The target is a DNA recombination and repair protein, Rad51-like C-terminal domain-containing protein, from Chloroflexota. The chain shown may be only one domain of it.

Target sequence: MDGSLQLSPRQLHLVLAPHRAQRQMMTVLTARLAVTGQVRLVDAGNCFDGYGLARQLRQQTSYWQAALERVSVARAFTCYQVETLLTESVSGFSPVLVLNLLDTFYDENVKLSERLRLLEVSLAELRRLCRAASVAVSASLPARGQPGELLEILAGAAGQVWSFEEPQPAEPLRLF

The binder is a nanobody, a single antibody domain that reaches its target mainly through three loops, CDR1, CDR2 and CDR3. Residues are numbered sequentially along each chain shown, not by an antibody scheme.

Starting design: EVQLVESGGGLVQAGGSLRLSCVASGITDSNYLMAWYRQPPGNERDWVATIINPAIAYADSVKGRFTVSRDNAKNTLYLQMNSLEPEDTATYYCWDIKNKIWGQGTLVTVSS

Predicted starting complex, target first:
Amino acid sequence: MDGSLQLSPRQLHLVLAPHRAQRQMMTVLTARLAVTGQVRLVDAGNCFDGYGLARQLRQQTSYWQAALERVSVARAFTCYQVETLLTESVSGFSPVLVLNLLDTFYDENVKLSERLRLLEVSLAELRRLCRAASVAVSASLPARGQPGELLEILAGAAGQVWSFEEPQPAEPLRLF
Amino acid sequence: EVQLVESGGGLVQAGGSLRLSCVASGITDSNYLMAWYRQPPGNERDWVATIINPAIAYADSVKGRFTVSRDNAKNTLYLQMNSLEPEDTATYYCWDIKNKIWGQGTLVTVSS
């Protein structure tokens, strides 16, 4: 697994990986960015790892407490809250990281047509933030019963996609 | 400009196998963002599989029976369909996610 994700300025990046791997990669990325600046996190999948972040920062700097304080975290529990948090985010140069974006969009209690609409609006807001900041979003493959169209819309909107497969699938897959 | 041409459809008995091909011409995305969809007669298009290389996701109804693969040298996406059922009868389309381009489709008929 490549632990060295390099964000390009003013571009939307997608990290597509299994839940544990994406948590690890996004924590390492957050720590690296926080060493030198403010980082704005939106936790859309209840996956923010505060202990892991502190551990990463301690390994990188003696000023790890200050670096930790440069990370702001907002949590979203619904796809409506994801859209609201992104709409209310002001333009600026500080990176924006959205953890497990699609998790709240898989809520079957919201009609798929509305979830698709909210995702398109959220992506428009992410593109707005990209005018000044680097933006990264993580997601997993759709699980059983979840629609594939949400991931396709997200992946189509990203300027850079890093995609990782399951390490041990239920049956062998042939990949190129 | 990207163009997609599917082939390999036909009539097959239940329990049989077919392999569909989708040949892409033009410049493709470096991440290879493609999908398979199908449209049963008289119905809406249904999602079958998405490839965001190397990750592949499948719809529940085809998982374990269908396999997506790619031949980079031929710029061709494959859909291997095994253990076919009459419910798999549909026109199959490939979809270029980034360029938002559909192929023309290839008909698969599975007889009981």

Every structure and every binding outcome described here is computed, and none has been measured in a laboratory.

In the modelled complex, CDR2 sits at the centre. Binder I52 packs on target L16, L151 and A155, and its backbone hydrogen-bonds to S163. Binder P54 lies against S163, F164 and E165, while A55 and A57 rest on L141, with A57 also reaching P142. Beside this mostly nonpolar patch is an acidic spot: binder Y37, W47 and T50 all hydrogen-bond to target E152. CDR1 contributes N31, whose side chain hydrogen-bonds to the backbone of V161. CDR3 contributes I97, packed on E152, and K98, whose side chain hydrogen-bonds to the backbone of G156 and A158. At the rim, the side chain of D60 hydrogen-bonds to the backbone of G145 and packs on R144.

## A55V and A57F

Two small CDR2 residues become larger and stay nonpolar. In the starting design, A55 packs on target L141, and A57 on L141 and P142.

The entry for A55V with A57F lists its predicted effect on binding as strongly unfavorable, so the starting design remains the best so far. V55 now touches L16, L141 and S163, and F57 adds G148 and L151 to its old contacts. Binder W95 gains a hydrogen bond to E152, but W47 loses its own and T50 no longer packs there. The added bulk may disturb the arrangement around E152, which would explain why more contact does not help.

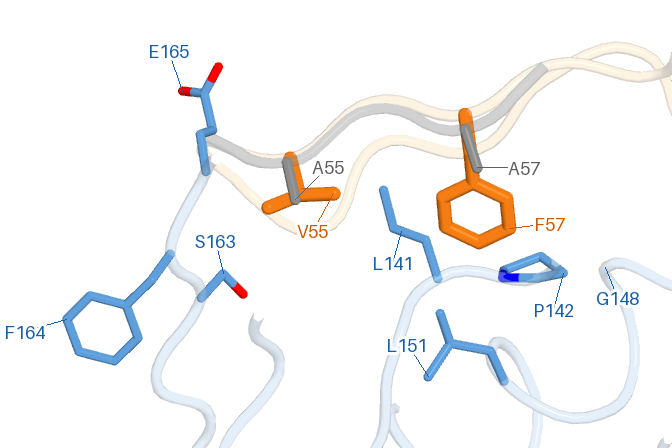
A55V and A57F, with the old side chains in gray, the new ones in orange and target residues including L141, P142, G148 and L151 in blue. These views use one predicted model apiece and draw its polar contacts as dashes; the text counts only contacts that most of the models share.

## A35N and I56N

Both mutations put a polar amide in place of a nonpolar side chain. A35, in CDR1, makes only slight contact with target E152; I56, in CDR2, grazes L141.

With A35N and I56N in place, predicted binding falls sharply, and the starting design is kept. The variant cannot be placed reliably on the target, so its contacts cannot be read. One plausible factor is that asparagine is a poorer neighbour than isoleucine for a leucine such as L141, though the two mutations are not separated.

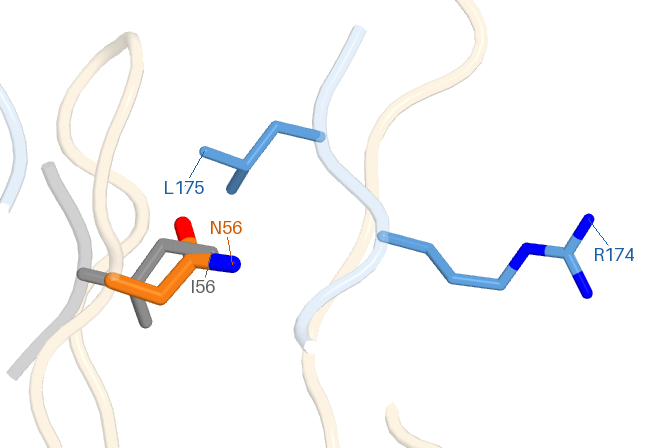
I56N laid onto the earlier design's pose, with target residues R174 and L175.

## A35G, T50K and A55P

A35 has its slight contact with target E152, T50 both packs on and hydrogen-bonds to E152, and A55 packs on L141. The mutations remove a methyl group, introduce a long positive side chain and add a rigid proline, respectively.

Once A35G, T50K and A55P are made, the binder is predicted to grip the target far more loosely than the best design so far, which is still the starting one. No dependable pose emerges. Lysine's charge should suit a glutamate, so charge does not account for the loss; its greater length might, but three changes came together.

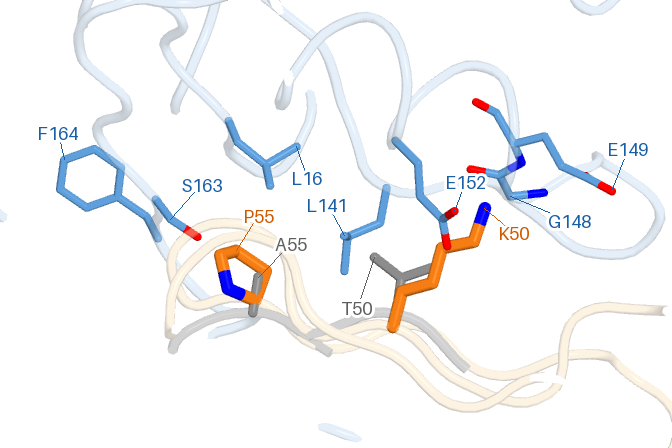
A55P and T50K laid onto the earlier design's pose, with target residues including L16, L141, E149 and E152.

## I52S and P54I

I52 fills the nonpolar patch formed by target L16, L151 and A155, and its backbone bonds to S163. P54 packs on S163, F164 and E165. Here the first becomes a small polar residue and the second a flexible nonpolar one.

The modelled verdict on the I52S and P54I variant: a severely impaired binder. The starting design carries on. The variant's position on the target is too uncertain to show new contacts. Serine is too short and polar to replace isoleucine's nonpolar packing, a likely part of the loss, while the share due to P54I stays unknown.

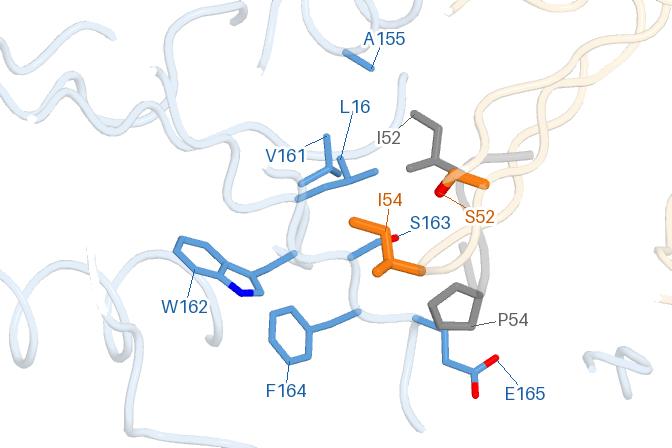
P54I and I52S laid onto the earlier design's pose, with target residues including L16, A155, S163 and F164.

## N53F, I56N and I97Y

N53 and I56, in CDR2, lie lightly against target S163 and L141. I97, in CDR3, packs on E152. The variant brings in two aromatic rings and one amide.

Curator note: with N53F, I56N and I97Y in place, the binder is predicted to bind the target much worse, and the starting design is retained. The model does not settle on a trustworthy placement. Two large rings entering at once may crowd the interface, but nothing here shows which mutation matters most.

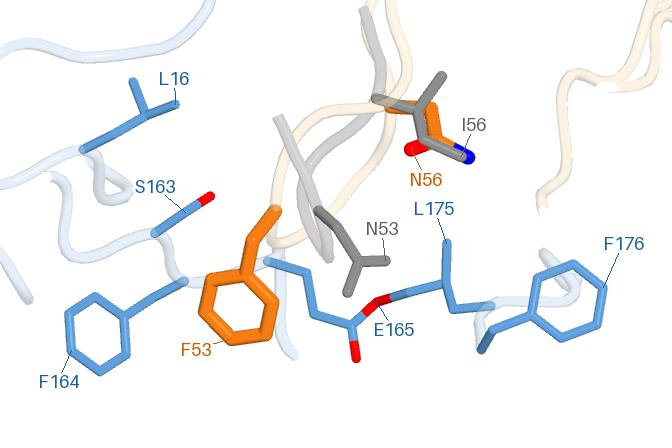
N53F and I56N laid onto the earlier design's pose, with target residues including S163, F164, L175 and F176.

## A35H and T50K

T50K returns with a different partner. T50 supplies packing and a hydrogen bond at target E152; nearby A35 makes slight contact with the same residue.

The entry for A35H with T50K lists its predicted effect on binding as strongly unfavorable, leaving the starting design in place. Again there are no reliable contacts to compare. Both new side chains are much larger than the old ones, so crowding near E152 is a reasonable inference, even though lysine's charge is complementary.

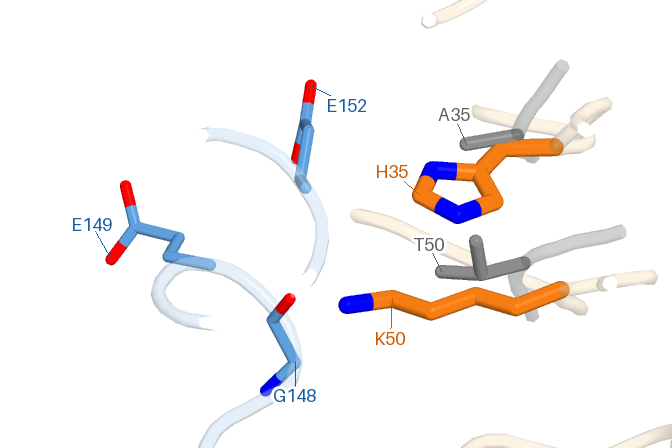
T50K and A35H, with target residues G148, E149 and E152.

## I52M and P54L

I52 and P54 change together again, this time both to flexible nonpolar residues. The originals pack on target L16, L151 and A155, and on S163, F164 and E165.

With I52M and P54L in place, predicted binding falls by a large margin; the starting design is still the one to beat. M52 keeps all the contacts of I52, including the backbone hydrogen bond to S163, and adds E152. L54, however, leaves its three old neighbours for F176. New hydrogen bonds from the side chains of N31 and N53 to the target backbone do not rescue the prediction. The lost packing at position 54 is a likely contributor.

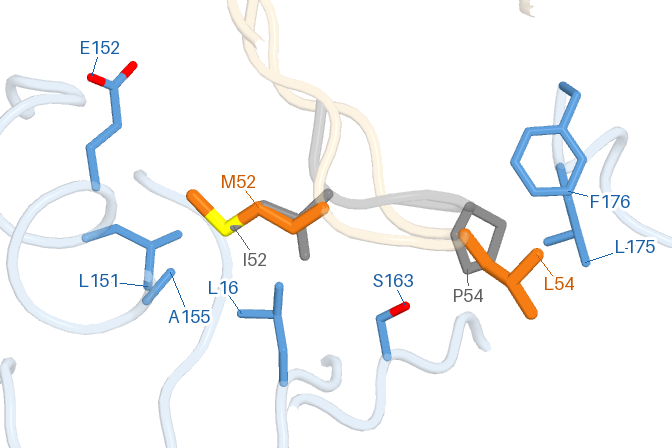
I52M and P54L, with target residues including L16, L151, A155 and F176.

## D29S, N31Q and Y32F

This variant changes only CDR1. D29 and Y32 have no steady contact with the target. N31 packs on target V161 and hydrogen-bonds to its backbone. The mutations remove a negative charge, lengthen an amide side chain and remove a hydroxyl.

Once D29S, N31Q and Y32F are made, the binder is predicted to grip the target more tightly than the starting design does. All three are carried forward in the new best design so far. Q31 makes only light contact with V161 and S163, without the old hydrogen bond, and S29 and F32 still have no steady contact. The listed contacts therefore do not explain the gain, and no single mutation can claim it.

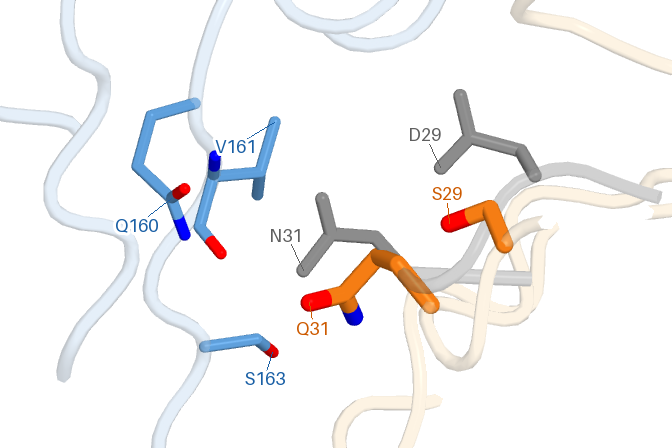
N31Q and D29S, with target residues Q160, V161 and S163.

## P54L and I97G

P54L now appears on the improved background, alongside the loss of a whole side chain in CDR3. P54 packs on target S163, F164 and E165; I97 packs on E152.

The modelled verdict on the P54L and I97G variant: a severely impaired binder. The CDR1 triple mutant stays the best so far. L54 only skims S163 and E165, and G97 lightly meets G156. W95 gains a hydrogen bond to E152 while W47 loses one. Both altered positions give up nonpolar packing, which probably weakens the modelled interface.

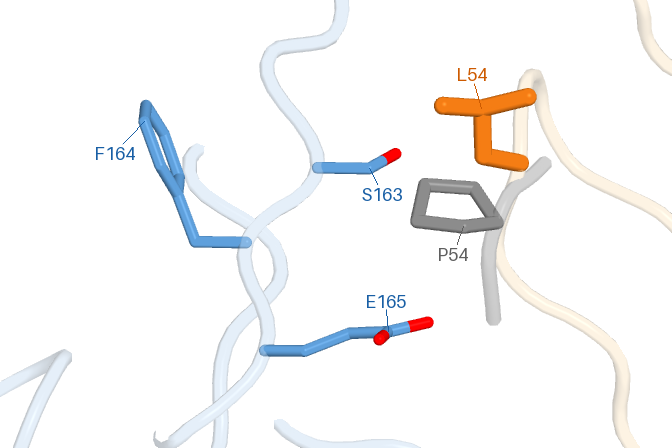
P54L, with target residues S163, F164 and E165.

## Q31N, A55I and I56T

Q31N restores the original CDR1 residue, where Q31 has light contact with target V161 and S163. A55 packs on L141, and I56 sits lightly beside it.

Curator note: with Q31N, A55I and I56T in place, the binder is predicted to bind the target much worse, so Q31, A55 and I56 are kept. The pose is too unsure to interpret. Isoleucine is considerably bulkier than alanine and may crowd position 55, but the result does not isolate the value of Q31.

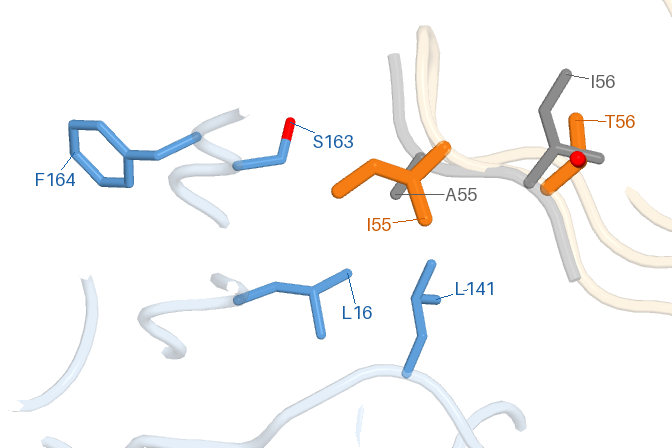
A55I and I56T, with target residues L16, L141, S163 and F164.

## I56L and I97L

These are gentle changes on paper, since leucine and isoleucine have the same size and similar polarity. I56 grazes target L141, and I97 packs on E152.

The entry for I56L with I97L lists its predicted effect on binding as strongly unfavorable, and the best design so far is unchanged. No firm placement is available. Only side-chain shape differs appreciably, so a sensitivity to shape is possible, but the contacts cannot confirm it.

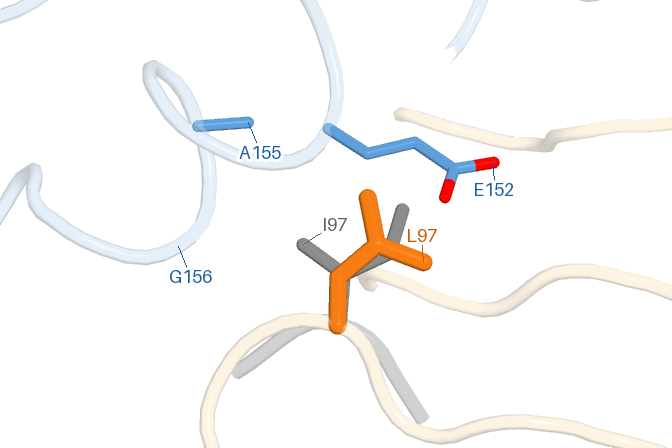
I97L, with target residues E152, A155 and G156.

## A35R and P54I

A35 touches target E152 slightly, and P54 packs on S163, F164 and E165. Arginine brings length and positive charge to the first position; isoleucine replaces the ring of proline at the second.

With A35R and P54I in place, predicted binding falls heavily, and neither mutation is kept. The modelled pose is not reliable enough to show what replaces the old contacts. Arginine's charge could suit E152, so its bulk is the likelier difficulty, with P54I a possible second cause.

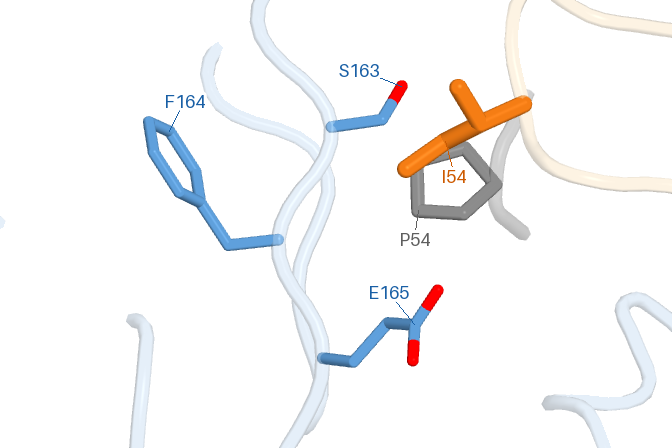
P54I, with target residues S163, F164 and E165.

## I52L, N53T and A55D

Three CDR2 neighbours change. I52 packs on target L16 and L151 and keeps its backbone hydrogen bond to S163, N53 lightly meets S163, and A55 packs on L141.

Once I52L, N53T and A55D are made, the binder is predicted to grip the target far more loosely than the best design so far, which is left as it was. The new contacts cannot be resolved. Aspartate puts a negative charge where alanine met a leucine, a plausible source of trouble, though not an isolated one.

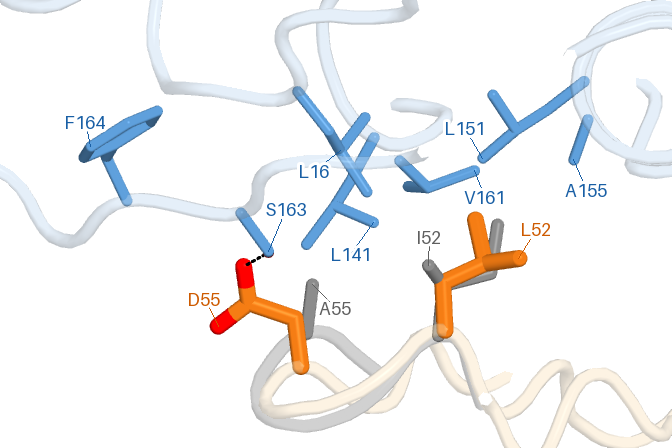
I52L and A55D, with target residues including L16, L141, L151 and S163.

## L33I, A35M and P54Y

L33 makes light contact with target A155 and V161, A35 does the same with E152, and P54 packs on S163, F164 and E165. All three replacements are largely nonpolar, and tyrosine is much the largest.

The modelled verdict on the L33I, A35M and P54Y variant: a severely impaired binder. The CDR1 triple mutant is still the best so far. I33 behaves much as L33 did, and M35 now packs on E152. Y54 retains only a faint contact with S163. W47 and T50 both lose their hydrogen bonds to E152, while W95 gains one. The larger M35 may disturb the polar contacts around that glutamate.

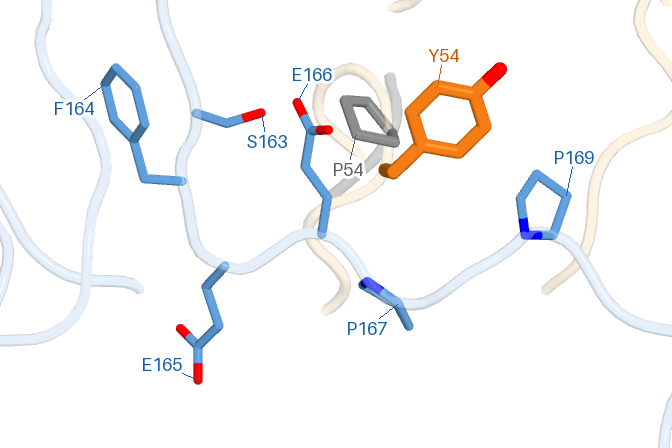
P54Y, with target residues including S163, F164, E165 and P167.

## S30N and L33M

Both mutations lie in CDR1. S30 has no steady contact with the target, while L33 lightly touches target A155 and V161. Methionine keeps the nonpolar character of leucine in a longer, unbranched side chain.

Curator note: with S30N and L33M in place, the binder is predicted to bind the target better. Both mutations join the earlier three in the new best design so far. M33 now packs firmly on A155 and V161, I52 regains A155, and A55 adds L16. The fuller nonpolar contact at position 33 is a likely contributor. N30 still has no steady contact, but its effect is not tested separately.

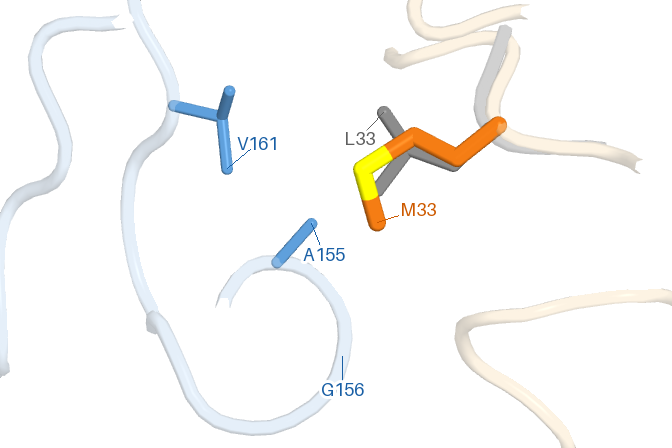
L33M, with target residues A155, G156 and V161.

## I52W and A55I

I52 packs on target L16, L151 and A155, and its backbone hydrogen-bonds to S163. A55 packs on L16 and L141. Both side chains become larger while remaining nonpolar.

The entry for I52W with A55I lists its predicted effect on binding as strongly unfavorable, so I52 and A55 stay. No confident arrangement can be described. Extra bulk at two closely packed positions may be more than the site can accommodate.

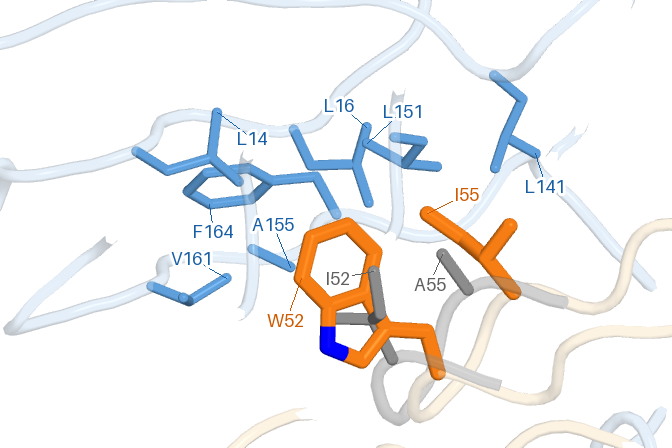
I52W and A55I, with target residues including L16, L141, L151 and A155.

The overall best design is therefore the one carrying D29S, S30N, N31Q, Y32F and L33M, all in CDR1. Its predicted binding is far better than that of the starting design.

Final design: EVQLVESGGGLVQAGGSLRLSCVASGITSNQFMMAWYRQPPGNERDWVATIINPAIAYADSVKGRFTVSRDNAKNTLYLQMNSLEPEDTATYYCWDIKNKIWGQGTLVTVSS

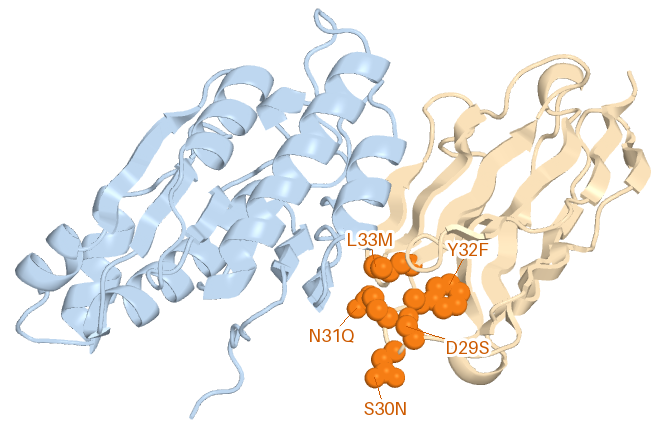
The whole final complex, with the target in pale blue, the binder in pale orange and the side chains that differ from the start as orange spheres.

## What this target wants from a binder

The predictions favor a compact, mostly nonpolar CDR2 against target L16, L141, L151 and A155. Position 52 wants isoleucine: serine, methionine, leucine and tryptophan all appear in losing variants, always with other mutations. Position 55 favors small alanine; valine, isoleucine, proline and aspartate all fare badly in company. A57 is best left small too, though only phenylalanine was tried, alongside A55V.

Proline is the favored residue at position 54. Leucine, isoleucine and tyrosine all accompany large predicted losses, and wherever the new contacts can be read, packing on F164 is gone.

Around target E152, the predictions favor keeping Y37, W47 and T50, which offer hydrogen bonds as well as packing. T50K fails in two combinations despite its suitable charge. Position 35 seems best as alanine, since glycine, asparagine, histidine, arginine and methionine all occur in losing variants.

In CDR1, a long, flexible nonpolar side chain at position 33 suits A155 and V161. Glutamine at 31 belongs to the favored set, but its own contribution is unproven, as are those of S29, N30 and F32.

In CDR3, I97 is worth keeping against E152 and A155, since tyrosine, glycine and leucine there all accompany losses. K98, bonding to the backbone of G156 and A158, and D60, bonding to that of G145, are sensible to preserve, though neither was tested. Above all, avoid adding bulk to CDR2 merely to gain contacts: more touching does not ensure better predicted binding.